# Reading a nanobody interface against an integron cassette protein

The target is a bacterial integron gene cassette protein, or possibly one domain of it. The site combines a helical surface with strands and loops from both ends of the chain, and the binder is a 124-residue nanobody.

Target sequence: MILITRSFSKELTSFDSNTRFELITLISKHDRWLSKNFILLKEDGSLLIYKGYLNGKRVRVVVAKTRKGTYVPLEIFKKESRGGYNIRDDYYSPWPIERMEREIAGDLYETWEVES

Starting nanobody: QVQLQESGGGLVQAGGSLRLSCAASGRTFSIRVMGWFRQAPGKEREFVAAVSMRIPFEYYADSVKGRFTISRDNAKNTVFLQMNSLKPEDTAVYYCAGTVRSTNSVRAEYYDYWGKGTQVTVSS

Residues are numbered sequentially along each chain, not by an antibody scheme. All structures and outcomes here are computed, and none has been confirmed by experiment. Each variant is made from the best design so far and compared with it.

## 1. I55->R

Q: What does I55->R do in the binder's CDR2?

A: It is predicted to impair binding severely. I55 rests against target I4, R6, Y109 and E110. The variant has no reliable pose, but a positive charge may be unwelcome beside target R6 and its nonpolar neighbours.

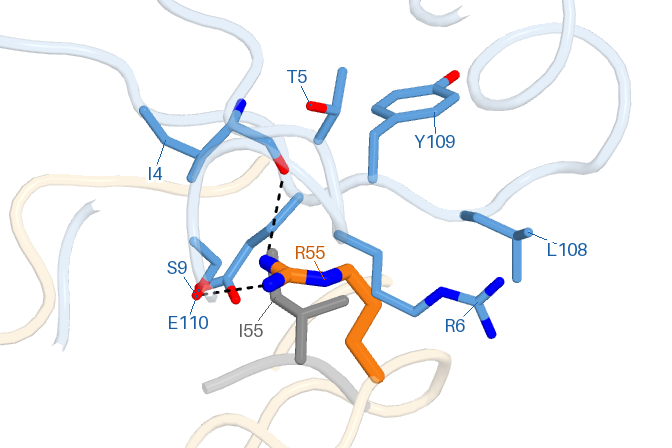
I55->R near target I4, R6, Y109 and E110, with the old side chain gray, the new one orange and target residues blue. Throughout, dashed lines are the polar contacts of just the one model drawn; the description keeps to bonds found in a majority of the models.

## 2. V106->R

Q: How does V106->R fare in CDR3?

A: The variant is less likely to bind, by the model. V106 touches target E115, so arginine might seem a natural partner. Yet the complex cannot be placed with confidence, and a nearby opposite charge is apparently not enough.

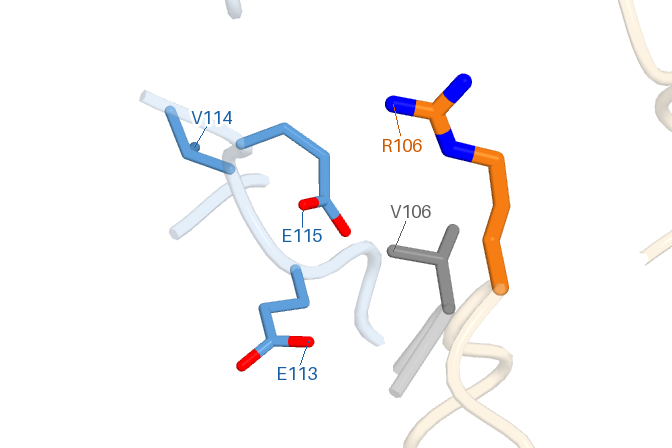
V106->R beside target E113, V114 and E115.

## 3. R32->F

Q: What about R32->F in CDR1?

A: This is predicted to be deleterious. R32 forms salt bridges with target D107 and E110, which phenylalanine cannot make. That loss is the likely cause, although the new pose is uncertain.

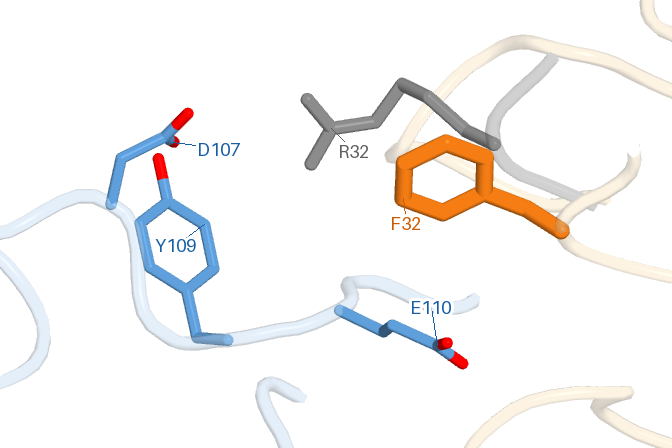
R32->F beside target D107, Y109 and E110.

## 4. Y59->N

Q: What follows from Y59->N in CDR2?

A: Predicted binding is impaired. The Y59 ring lies against target I24, and a short, polar asparagine probably covers that greasy side chain poorly. No dependable pose is available to check this.

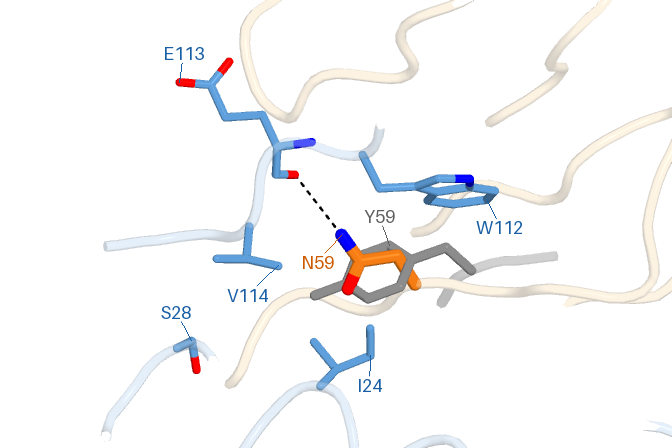
Y59->N near target I24, W112 and V114.

## 5. F57->M

Q: How does the model judge F57->M in CDR2?

A: It finds binding less likely. F57 sits among target I4, I24 and W112. Methionine is also hydrophobic, but its flexible chain may not replace a flat ring; the variant's own pose is unresolved.

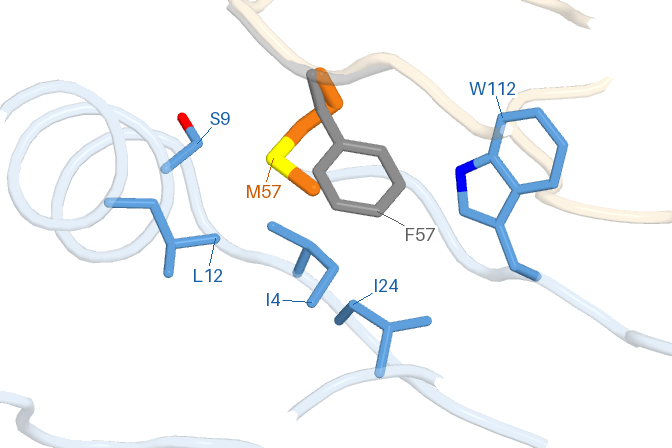
F57->M, laid onto the earlier design's pose, among target I4, L12, I24 and W112.

## 6. N104->W

Q: What happens with N104->W in CDR3?

A: The mutation is predicted to impair binding. N104 hydrogen-bonds to target E110, touches W112, and pairs its backbone with those of T111 and E113. Tryptophan may crowd this close approach, though the model settles on no trustworthy arrangement.

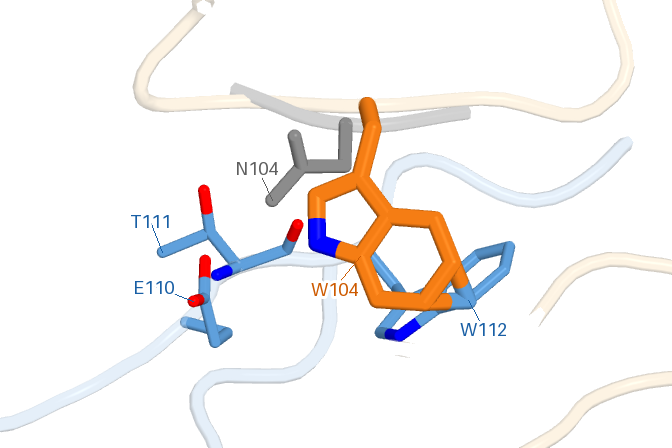
N104->W beside target E110, T111 and W112.

## 7. N104->H

Q: And N104->H?

A: It is predicted to be deleterious, again without a reliable pose. Histidine can form hydrogen bonds, but its ring may still be too bulky where the backbones meet.

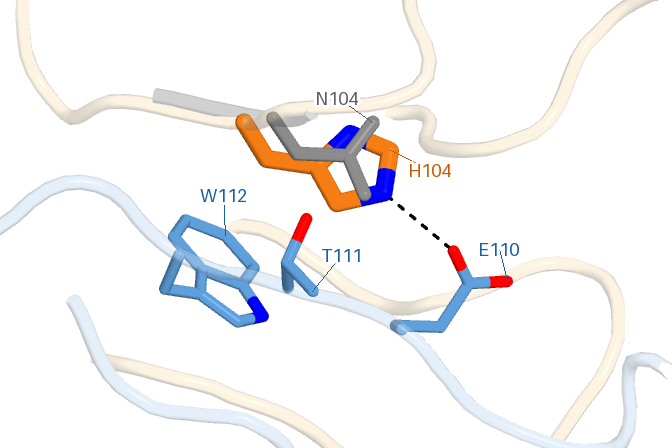
N104->H beside target E110, T111 and W112.

## 8. V106->Y

Q: What is the effect of V106->Y?

A: It is predicted to improve binding, and it is carried forward. Where valine touches only target E115, tyrosine lies along E113, V114 and E115. Binder S105 also gains a hydrogen bond to target E113. The broad ring plausibly covers more of this stretch and steadies the loop.

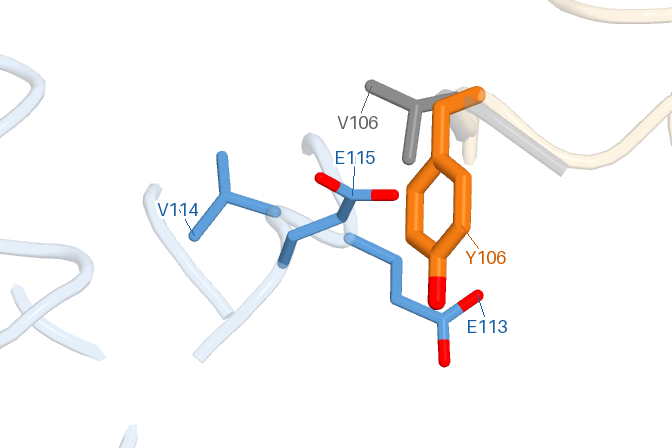
V106->Y beside target E113, V114 and E115.

## 9. Y106->F

Q: What does Y106->F do?

A: The variant is less likely to bind, by the model, so tyrosine stays. Phenylalanine only grazes target W112 and E113, and binder S105 loses its bond to E113. New contacts from binder K65 to target N18 and binder Y110 to target E113 do not compensate. The hydroxyl may help seat the ring on this acidic surface.

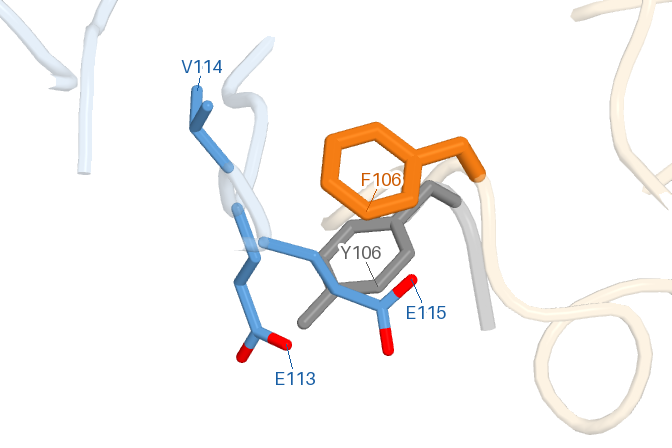
Y106->F beside target E113, V114 and E115.

## 10. I55->F

Q: How does I55->F fare?

A: It is predicted to improve binding greatly and joins the best design so far. Phenylalanine keeps target R6, Y109 and E110, and trades I4 and S9 for L108. The gain comes even though binder R32 loses its links to target Y109 and E110, and binder S52 its packing against E110. An uncharged ring may fit well between the target's arginine and tyrosine, which would also agree with the result for arginine here.

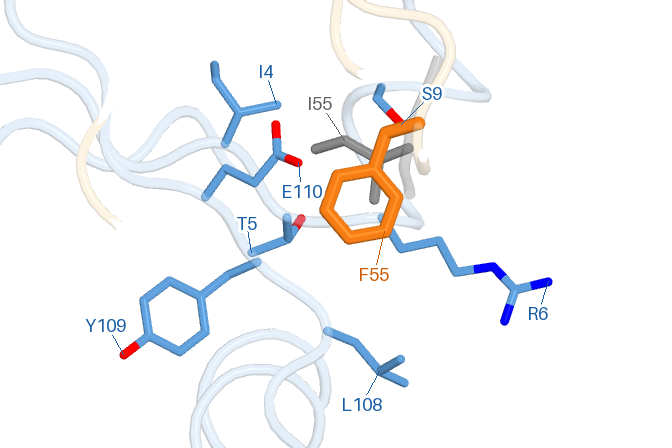
I55->F near target R6, L108, Y109 and E110.

## 11. Y106->T

Q: What comes of Y106->T?

A: The model finds it strongly deleterious. Threonine makes a backbone hydrogen bond with target E113 but packs only against V114, and binder Y59 loses a hydrogen bond to the target's E115 backbone. Taken with the other variants at 106, this suggests that ring and hydroxyl are needed together.

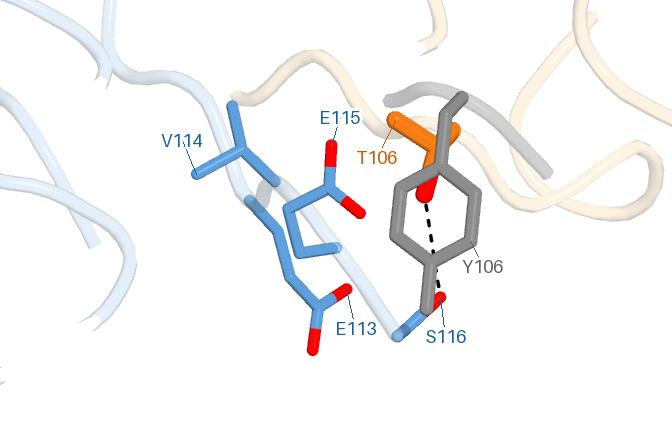
Y106->T beside target E113, V114 and E115.

## 12. N104->G

Q: What about N104->G?

A: This variant is more likely to bind, by the model, and becomes the best design so far. Glycine gives up the contact with target W112 but keeps the backbone pairing with T111 and E113. Binder S102 and T103 gain hydrogen bonds to target T111, and binder D62 gains a salt bridge with target K29. Removing the side chain probably lets CDR3 settle closer to the strand.

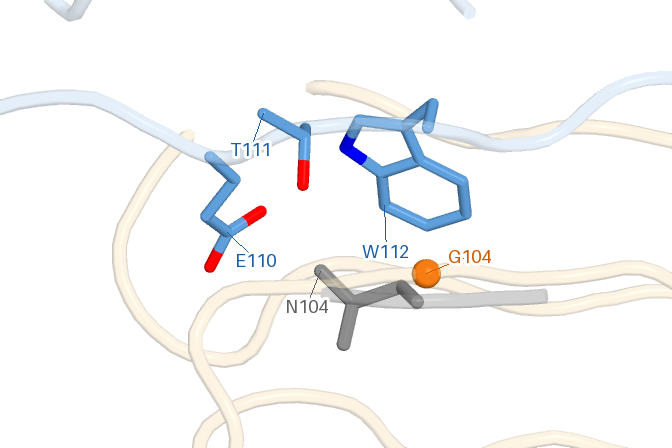
N104->G beside target E110, T111 and W112.

## 13. Y59->W

Q: What does Y59->W bring?

A: It is predicted to impair binding. By now Y59 contacts target I24, W112 and V114 and hydrogen-bonds to the E115 backbone. Tryptophan keeps the packing and adds target F21, but that bond disappears, as does binder Y110's packing against target E113. Extra surface seems a poor trade for the polar anchor.

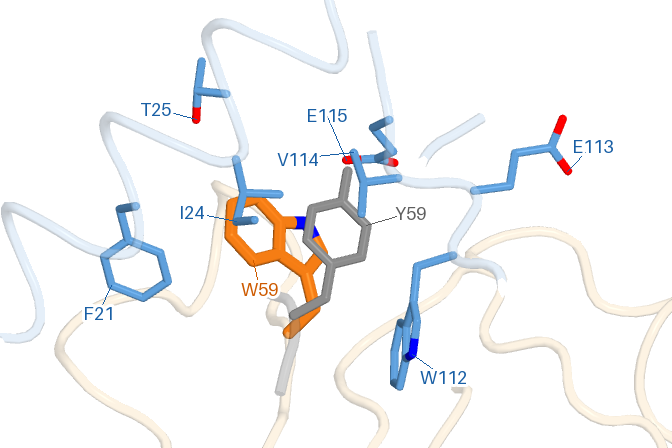
Y59->W among target F21, I24, W112, V114 and E115.

## 14. F57->L

Q: How is F57->L judged?

A: Binding becomes much less likely, by the model. F57 now touches target I4, L12, I24 and W112; leucine reaches S9 but loses L12 and I24. Binder V33, P56 and Y110 also lose interactions with target W112, K10 and E113, respectively. An underfilled hydrophobic pocket may loosen the surrounding interface.

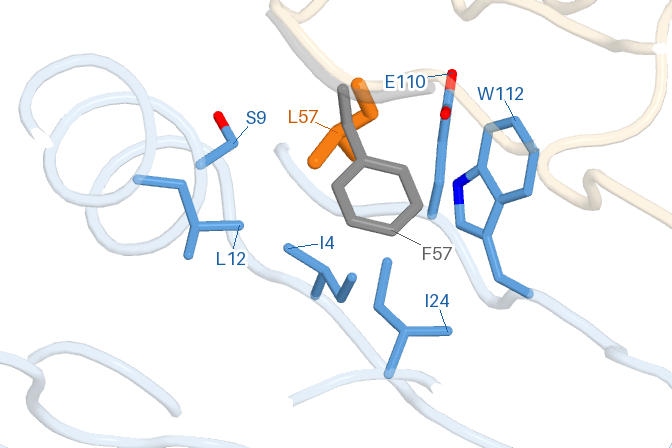
F57->L among target I4, S9, L12, I24 and W112.

## 15. G104->K

Q: What is the result of G104->K?

A: It is predicted to be highly deleterious. Lysine keeps its backbone pairing and adds contact with target E110 and W112. However, binder S102 loses its hydrogen bonds to target T111, and binder R32 its salt bridge with target D107. As with tryptophan and histidine, bulk here appears to disturb the loop's fit.

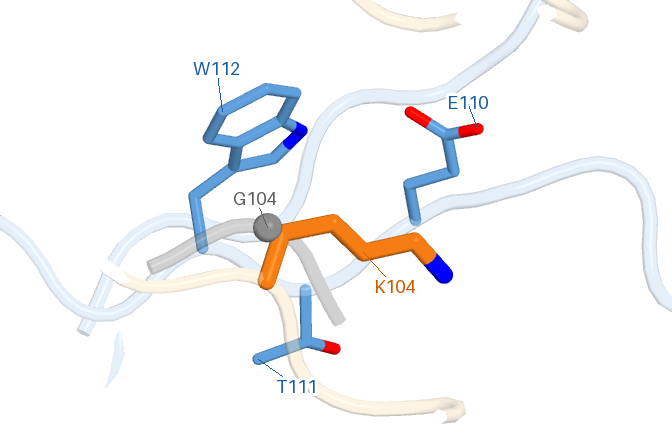
G104->K beside target E110, T111 and W112.

## 16. Y59->F

Q: What happens with Y59->F?

A: Predicted binding is impaired. The ring still meets target I24, W112 and V114, but without a hydroxyl it cannot bond to the E115 backbone. The salt bridge from binder D62 to target K29 also goes. The variants at 59 together suggest a need for both a ring and a well-placed hydroxyl.

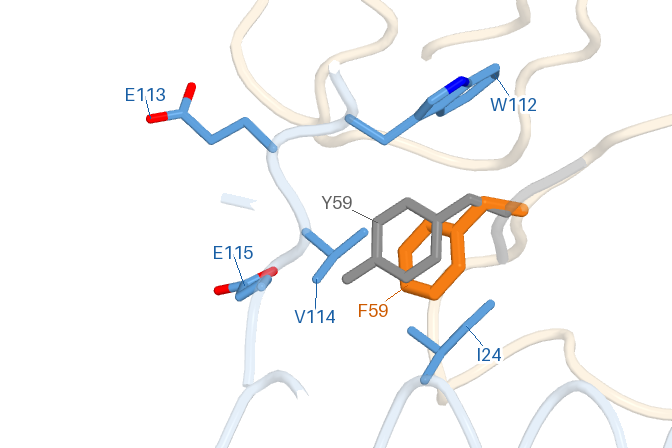
Y59->F among target I24, W112, V114 and E115.

## 17. F57->I

Q: And F57->I?

A: The model predicts a large impairment of binding. Isoleucine retains only target I4 and W112, while binder P56 and D62 lose target K10 and K29, respectively. With methionine and leucine also faring worse, the pocket seems to require phenylalanine's shape as well as its hydrophobicity.

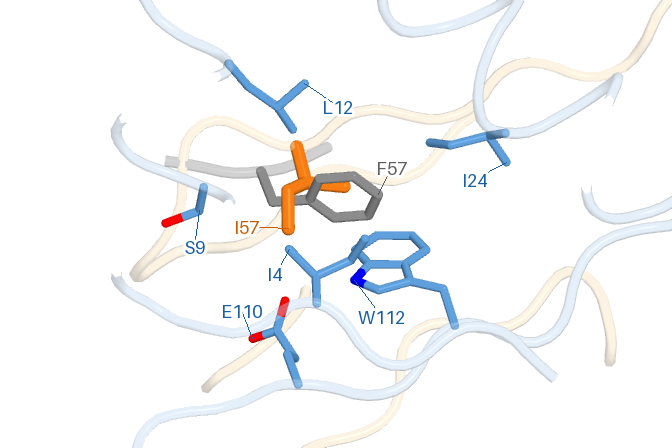
F57->I among target I4, L12, I24 and W112.

## 18. S102->G

Q: What does S102->G do in CDR3?

A: It is predicted to be roughly neutral, and serine stays. Position 102 bonds to target T111 through its backbone, which glycine preserves, so the side chain probably matters little. Binder T103 gains some packing against T111, with no clear benefit.

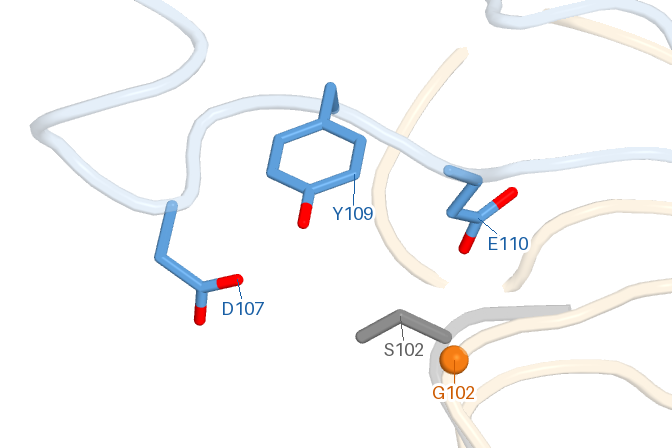
S102->G near target D107, Y109 and E110.

## What this target wants from a binder

The best design overall carries I55->F, N104->G and V106->Y. It has a confidently modelled interface and is far more likely to bind than the start, by the model.

Final nanobody: QVQLQESGGGLVQAGGSLRLSCAASGRTFSIRVMGWFRQAPGKEREFVAAVSMRFPFEYYADSVKGRFTISRDNAKNTVFLQMNSLKPEDTAVYYCAGTVRSTGSYRAEYYDYWGKGTQVTVSS

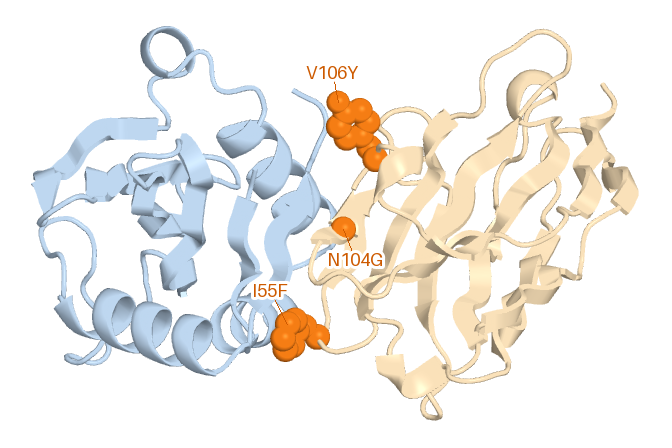
The whole final complex, with the target pale blue, the binder pale orange and side chains that differ from the start as orange spheres.

In CDR2, the predictions favor aromatic side chains. Binder F55 lies against target R6, L108, Y109 and E110, while F57 fills the pocket formed by target I4, L12, I24 and W112. Binder Y59 combines nonpolar packing with a hydrogen bond to the target's E115 backbone.

In CDR3, they favor close backbone pairing with target T111 and E113, with glycine at binder position 104 and either serine or glycine at 102. Tyrosine is preferred at 106, along target E113 to E115. In CDR1, they favor keeping R32, which pairs with target D107.

The predictions argue against arginine at binder positions 55 and 106, bulk at 104, non-aromatic replacements at 57, and loss of the tyrosine hydroxyl at 59 or 106. Although the target's strand is acidic, none of the added arginines or lysines is predicted to help.